Side-chain changes in a minibinder against a DUF6970 domain

A surface built mostly from loops is an awkward partner for a helical binder, because exposed nonpolar side chains lie among polar groups and backbone atoms that need hydrogen bonds once water is displaced. The site on this DUF6970 domain-containing protein from Bacteroidota posed that problem, with a few strand residues alongside its loops. All structures and binding outcomes described here were predicted by computation, and none was measured.

Target sequence: MKSVYLFLTLVSLAMLTSCKKEKVRVTPDCIWTKITAFDSTYNCAEAKVDKYLFQGETVYVFDPGVCSQADMTSEVINQNCETLGYLGGLIGNTTINGENFSSAQFQETIWHK

Starting sequence of the 93-residue binder: DPLRRILRHLMREIYLSFKDGPFDAEEALREVLAGFEAAGIDREEREEFLRLLDITFEQSYPAIEHQEGPEVAERFRRNFEAFRELYLRALAQ

A model of the two together, with the target as the first chain:
């Protein structure tokens, strides 16, 4: 009977640890630097920077918003401010790092104009 | 929106010239102006089209350079500037 109590205790502890929420990731300073430059470059309605979880990593999508009736390109950068690629625009790209970006999980809008 | 459709078609033609063959800026201008006439695009809208051209180029150039490389991006820039020069002259009349 002691082994049943030990087993139940271990299972309960494992379930508690598996229920821990992933830590909230802090937006890197280099992203805020790029946002400042982005804001100064675009005076457009609906410009924004969205945070996504993609391929197990946090990425940021710099959406220039509605400056025109033209197709606009969104830059996707990682937490090290390295460009992973571009979405939409004249190219019409939907793929980042070999995967369709539609699989990305939206987290939050961290900045908007 | 006829202005957006005309702009999209033009800018895609400039971009795709790297694989579809040489871009003819004078023919492209004639097509744009014909599209303006057909859609009733007025002077104010034609001045806006210049602004839209410049925004679309600035947004597209880094993406084209990243995805297609610097040679394709330079071809895109040259063809865009060739069209833009002709458009400015047409707008000034």

The binder initially met the target mainly through helices 1 and 3. Each mutant was built from, and compared with, the parent sequence, meaning the best design up to that point.

Arg75Leu, in binder helix 4, was predicted to improve binding. Neither arginine nor leucine kept a steady contact with the target, so the interface offered no explanation. An effect on the binder's own fold was possible, and the mutant became the parent sequence.

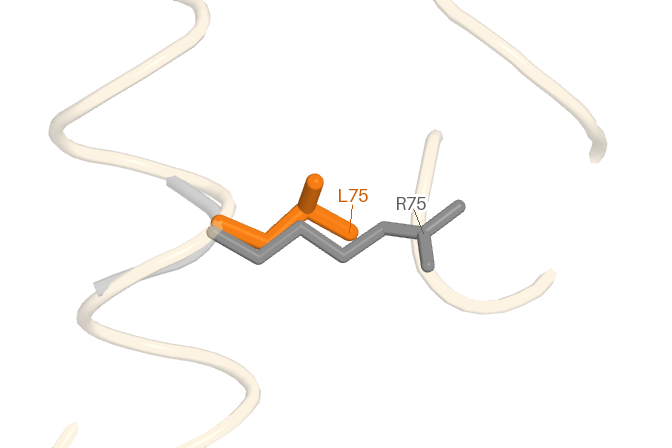
Arg75Leu, with no target residue near enough to draw, in the close-up colours of gray for the old side chain, orange for the new and blue for the target. Only one of the repeated predictions is pictured each time, with dashes for its possible hydrogen bonds; the text goes by what most predictions agree on, which may be fewer bonds.

Thr56Ser, in helix 3, was computed to be strongly favorable. Threonine had no steady target contact in the parent sequence, and serine only grazed target Ala70. Elsewhere, binder Asp1 gained a hydrogen bond to target Gln69, while binder Leu7 and Arg12 settled against target Ala70 and Leu90, respectively. Removing a methyl group may have let the helices seat more closely. Ser56 was carried forward.

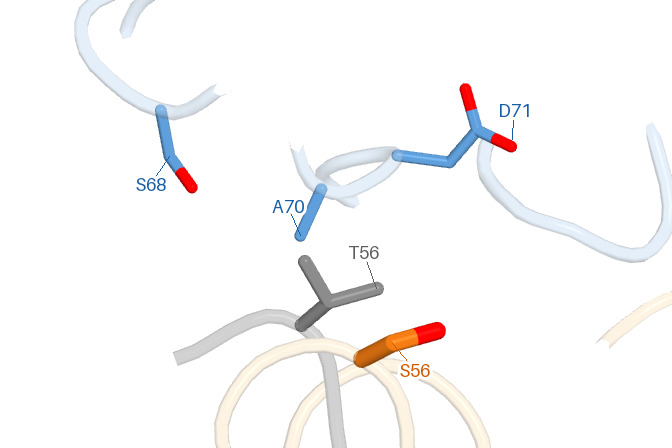
Thr56Ser with target Ser68, Ala70 and Asp71.

With His66Arg, also in helix 3, predicted binding was greatly impaired. Histidine had hydrogen-bonded to the backbone of target Leu84 and rested on Gly85 and Tyr86, whereas arginine found no steady partner. The binder shifted, and its Arg12 lost hold of target Leu90 while forming a salt bridge with Asp71. A flat ring probably suited this strand better than a long, flexible cation, and His66 stayed.

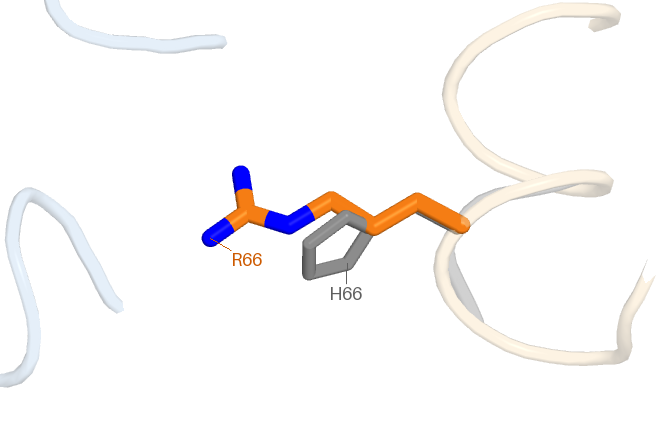
His66Arg, with the old binder overlaid on the new pose and no target residue near enough to draw.

Pro62Ile, in the same helix, was computed to be highly unfavorable. Both residues lay against target Tyr86, but binder Asp1 lost its hydrogen bond to target Gln69 and binder Arg12 lost its contacts with Leu90. Proline's compact ring or its constraint on the backbone may have helped position the binder, so Pro62 was kept.

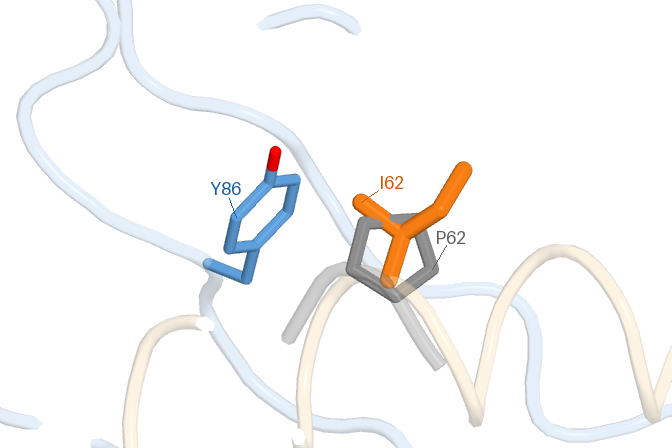
Pro62Ile beside target Tyr86.

Ile55Ala was predicted to impair binding severely. Isoleucine had reached from helix 3 to target Ala70 and Met72, and alanine held neither. The Asp1 bond to target Gln69 and the packing of Arg12 against target Leu90 also disappeared. The shorter side chain likely left a nonpolar patch uncovered, and the mutation was dropped.

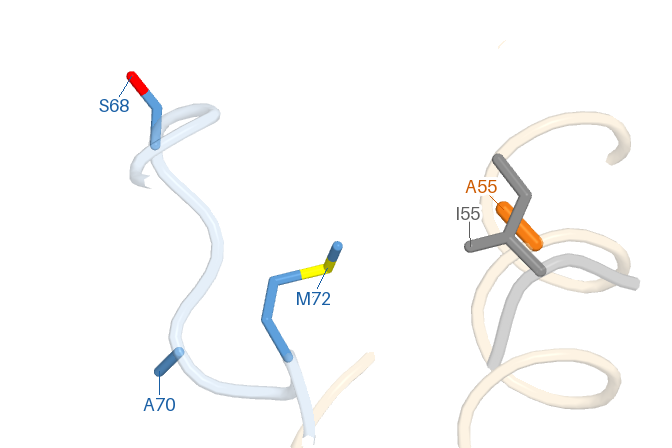
Ile55Ala with target Ser68, Ala70 and Met72.

For Pro62His, the computed effect was unfavorable, though less so than for isoleucine. Histidine only brushed target Tyr86, against which proline had nestled. Together the two substitutions suggested that proline's particular shape mattered here, and it remained in the parent sequence.

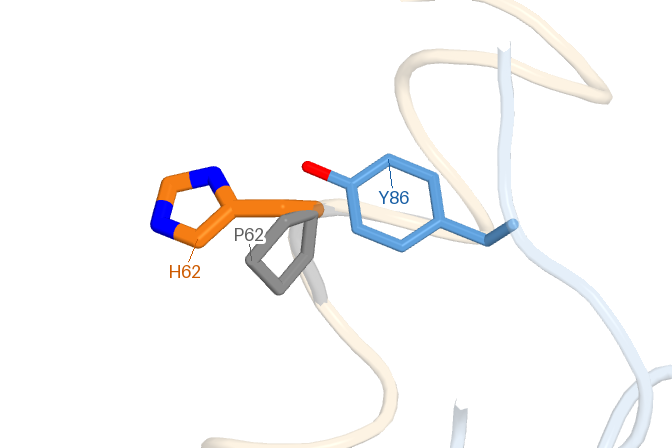
Pro62His beside target Tyr86.

Gln67Asn in helix 3 and Tyr87Phe in helix 4 were together predicted to impair binding sharply. Asparagine still touched target Ile91, as glutamine had, and binder position 87 had no steady target contact in either form. Binder Gln59 gained a hydrogen bond to target Thr73, while Asp1 lost its bond to Gln69. These changes did not explain the size of the drop or assign it to either mutation, and neither was kept.

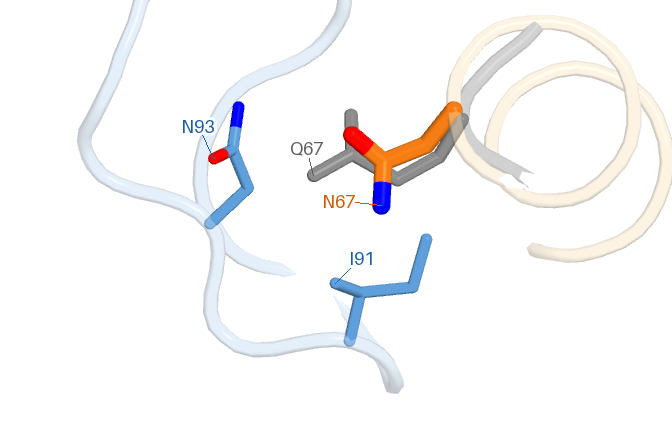
Gln67Asn with target Ile91 and Asn93.

Asp1Gly at the binder's N-terminus, paired with Ser60Asn in helix 3, was computed to be favorable. Glycine gave up aspartate's contacts with target Gln69. Asparagine kept serine's contact with target Leu90 and added hydrogen bonds to the backbones of Asp71 and Leu90, as its longer amide side chain could plausibly span those loops. Binder Gln59 also bonded to target Thr73, while Arg12 stopped leaning on Leu90. Neither mutation was tested alone, and both entered the parent sequence.

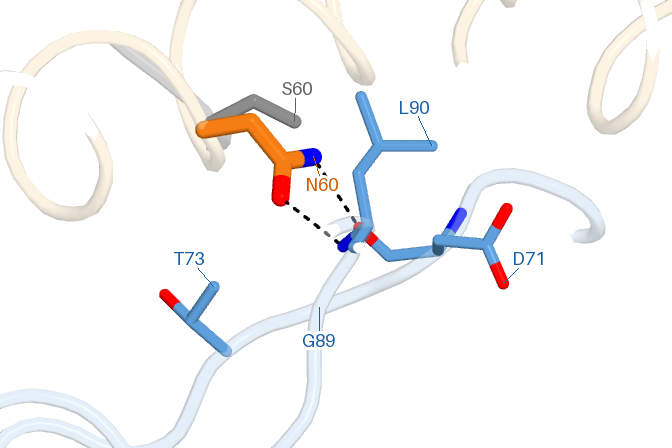
Ser60Asn with target Asp71, Thr73, Gly89 and Leu90.

Arg4Ala, in helix 1, left predicted binding about the same. Alanine still touched target Gln69 but lacked arginine's hydrogen bond to its backbone. That bond apparently contributed little, and the parent sequence was unchanged.

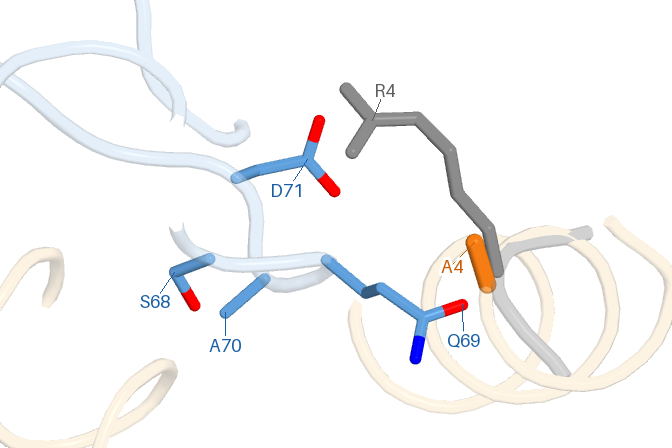
Arg4Ala with target Ser68, Gln69, Ala70 and Asp71.

The helix 1 pair Leu7Gln and Arg8Asn was computed to be roughly neutral. Leucine's contact with target Ala70 and arginine's salt bridge with Asp71 gave way to hydrogen bonds from both new amides to Asp71. Binder Arg4 and Leu52 moved from target Gln69 to Ala70, and Ile55 left Met72. The new contacts may have offset the lost ones, but the pair was not adopted.

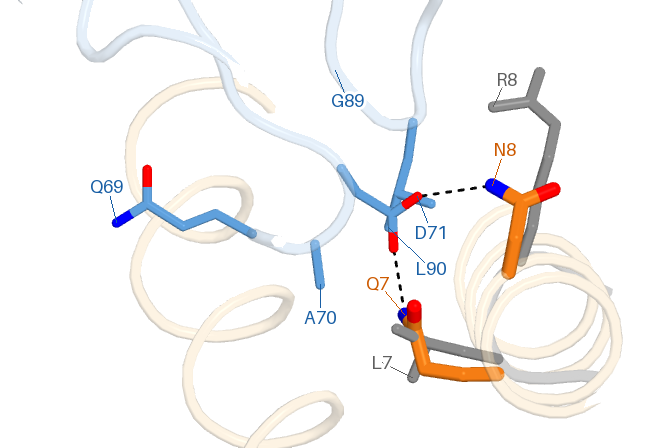
Leu7Gln and Arg8Asn with target Gln69, Ala70, Asp71, Gly89 and Leu90.

Combining Arg4Ser with Asn60Ser made little difference to predicted binding. Both serines stayed in touch with the target, at Gln69 and Leu90 respectively, but the backbone hydrogen bonds of the old side chains were lost, as was the bond from binder Gln59 to target Thr73. Binder Arg12 regained its packing against Leu90. This cast doubt on how much Asn60 alone had contributed earlier, although the parent sequence retained it.

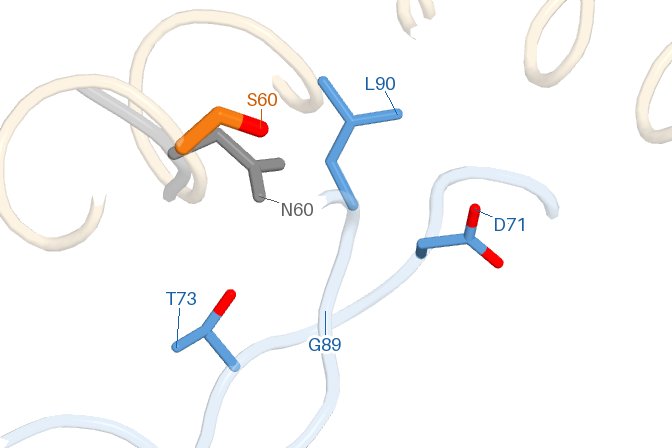
Asn60Ser with target Asp71, Thr73, Gly89 and Leu90.

Ile55Leu with His66Phe was likewise computed to be about neutral. Leucine covered target Ala70 and Met72 as isoleucine had. Phenylalanine could not make histidine's hydrogen bond, but it lay along target Leu84, Gly85 and Tyr86 and extended to Thr83. Set beside the alanine and arginine mutants, this suggested a need for nonpolar bulk at binder position 55 and a ring at 66. Neither mutation was carried forward.

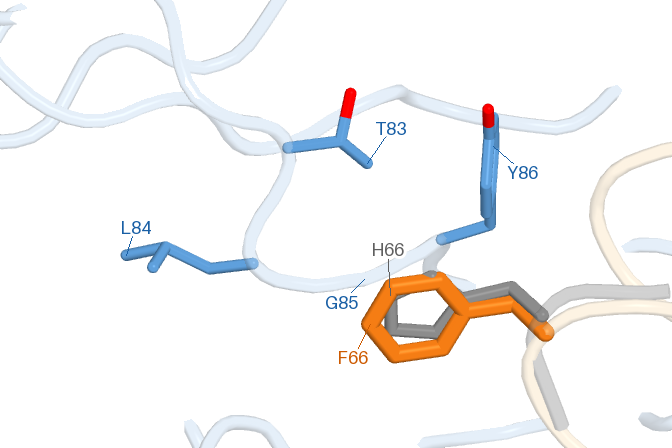
His66Phe with target Thr83, Leu84, Gly85 and Tyr86.

Arg8Tyr and Asn60Tyr together were predicted to impair binding substantially. Tyr8 touched target Leu90 in place of the salt bridge to Asp71. Tyr60 still bonded to the Asp71 backbone and met Gly89 and Leu90, but lost the bond to the Leu90 backbone. Binder Leu7 and Ile55 came away from target Ala70. The added rings may have crowded the loops, though their effects could not be separated, and the mutant was set aside.

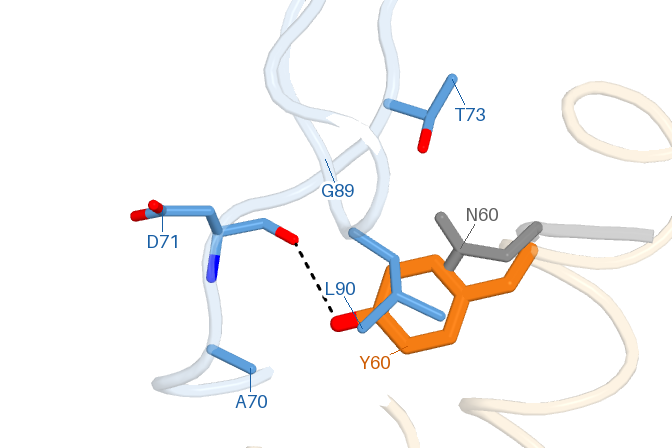
Asn60Tyr with target Ala70, Asp71, Thr73, Gly89 and Leu90.

Leu52Phe, in helix 3, produced no clear change in computed binding. Phenylalanine rested on target Gln69 as leucine had, and binder Leu7 also came into contact with that residue. There seemed to be room for a ring but no reward for it, so Leu52 stayed.

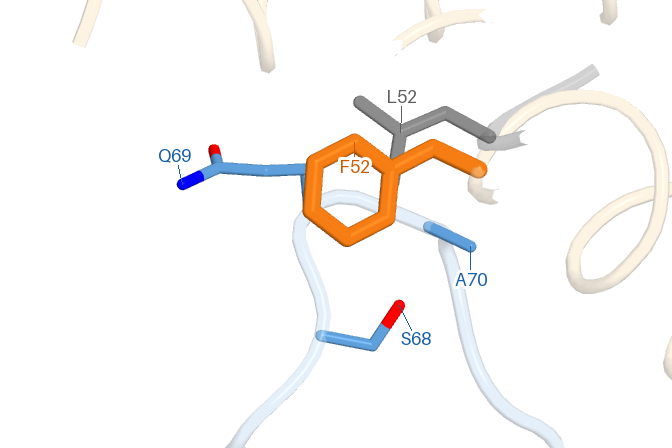
Leu52Phe with target Ser68, Gln69 and Ala70.

Ser56Met was computed to be unfavorable. Serine had only skimmed target Ala70 and Leu90, whereas methionine pressed against both and against Asp71. Since threonine had also fared worse than serine, the likely reading was that this spot had little room, and extra contact came at a cost. Ser56 was retained.

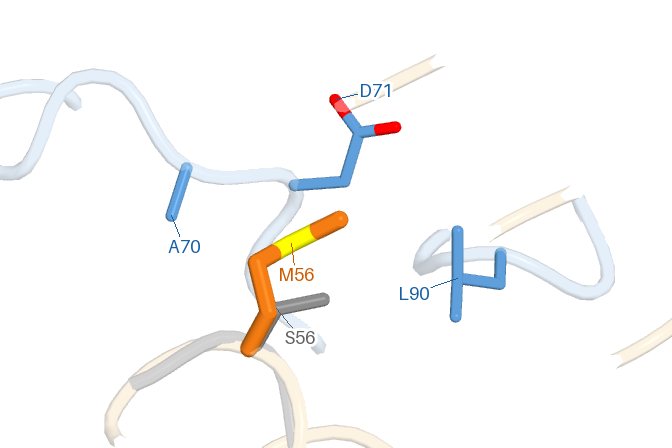
Ser56Met with target Ala70, Asp71 and Leu90.

Tyr15Ile, in helix 1, was predicted to impair binding markedly. Tyrosine had lain against target Ile91, while isoleucine touched Leu90 instead, and binder Arg12 lost its hydrogen bond to the Leu90 backbone. The shorter, branched side chain probably lacked the reach and flat face to cover this loop, and Tyr15 stayed.

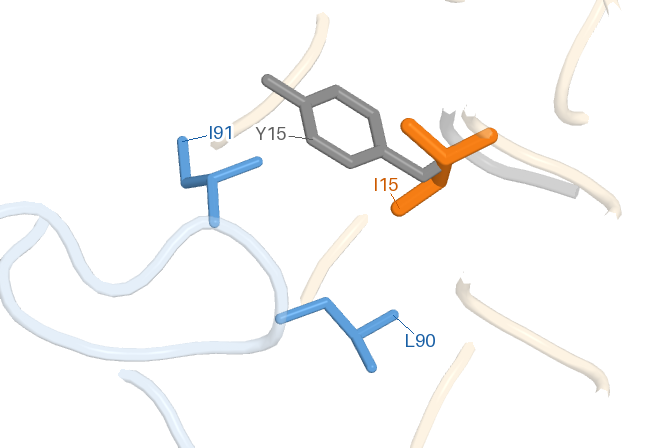
Tyr15Ile with target Leu90 and Ile91.

For Ala63Asp, in helix 3, the computed effect was strongly unfavorable. Alanine had touched target Tyr86, and aspartate met Thr73 and Ile91 as well, without gaining a hydrogen bond or salt bridge. Binder Arg4 also lost its bond to the target Gln69 backbone. Burying an unpaired charge in largely nonpolar surroundings was the likely cost, and the mutation was discarded.

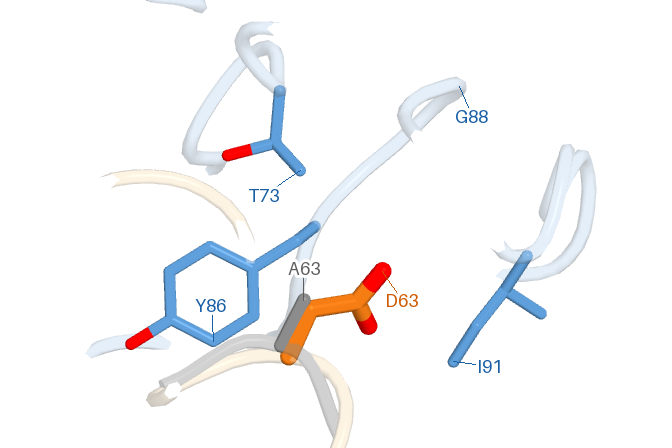
Ala63Asp with target Thr73, Tyr86, Gly88 and Ile91.

The best design overall carried Asp1Gly, Thr56Ser, Ser60Asn and Arg75Leu. It was predicted to bind far better than the starting design, with a confidently modelled interface.

Final sequence: GPLRRILRHLMREIYLSFKDGPFDAEEALREVLAGFEAAGIDREEREEFLRLLDISFEQNYPAIEHQEGPEVAELFRRNFEAFRELYLRALAQ

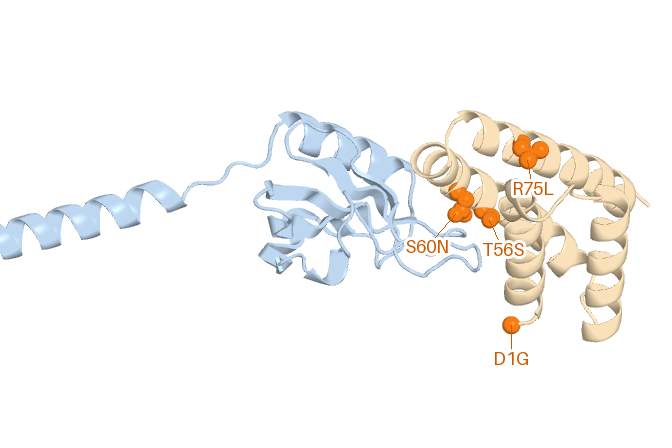
The final complex, with the target pale blue, the binder pale orange and side chains that differ from the start as orange spheres.

For this target, the predictions favored close-fitting cover of the nonpolar patches. Binder position 55 wanted a side chain like isoleucine over target Ala70 and Met72. Around target Tyr86, the preferred set was proline at 62, a small uncharged residue at 63 and a ring at 66. Position 56 did best with serine, and position 15 with tyrosine against target Ile91. Binder Met11, Ile64 and Phe76 also covered target Leu90 or Ile91, and Gln59 bonded to target Tyr42 and Thr73, but these were never varied.

Polar contacts appeared more negotiable: Arg4 could be replaced alone, and Arg8 and Asn60 within paired mutations, with little predicted change. The predictions argued against added bulk at 56, aspartate at 63, arginine at 66, replacing Pro62 and shortening the side chains at 15 or 55. They also disfavored tyrosines at both 8 and 60, and Gln67Asn combined with Tyr87Phe. A side chain's fit appeared to matter more than how much of the target it touched.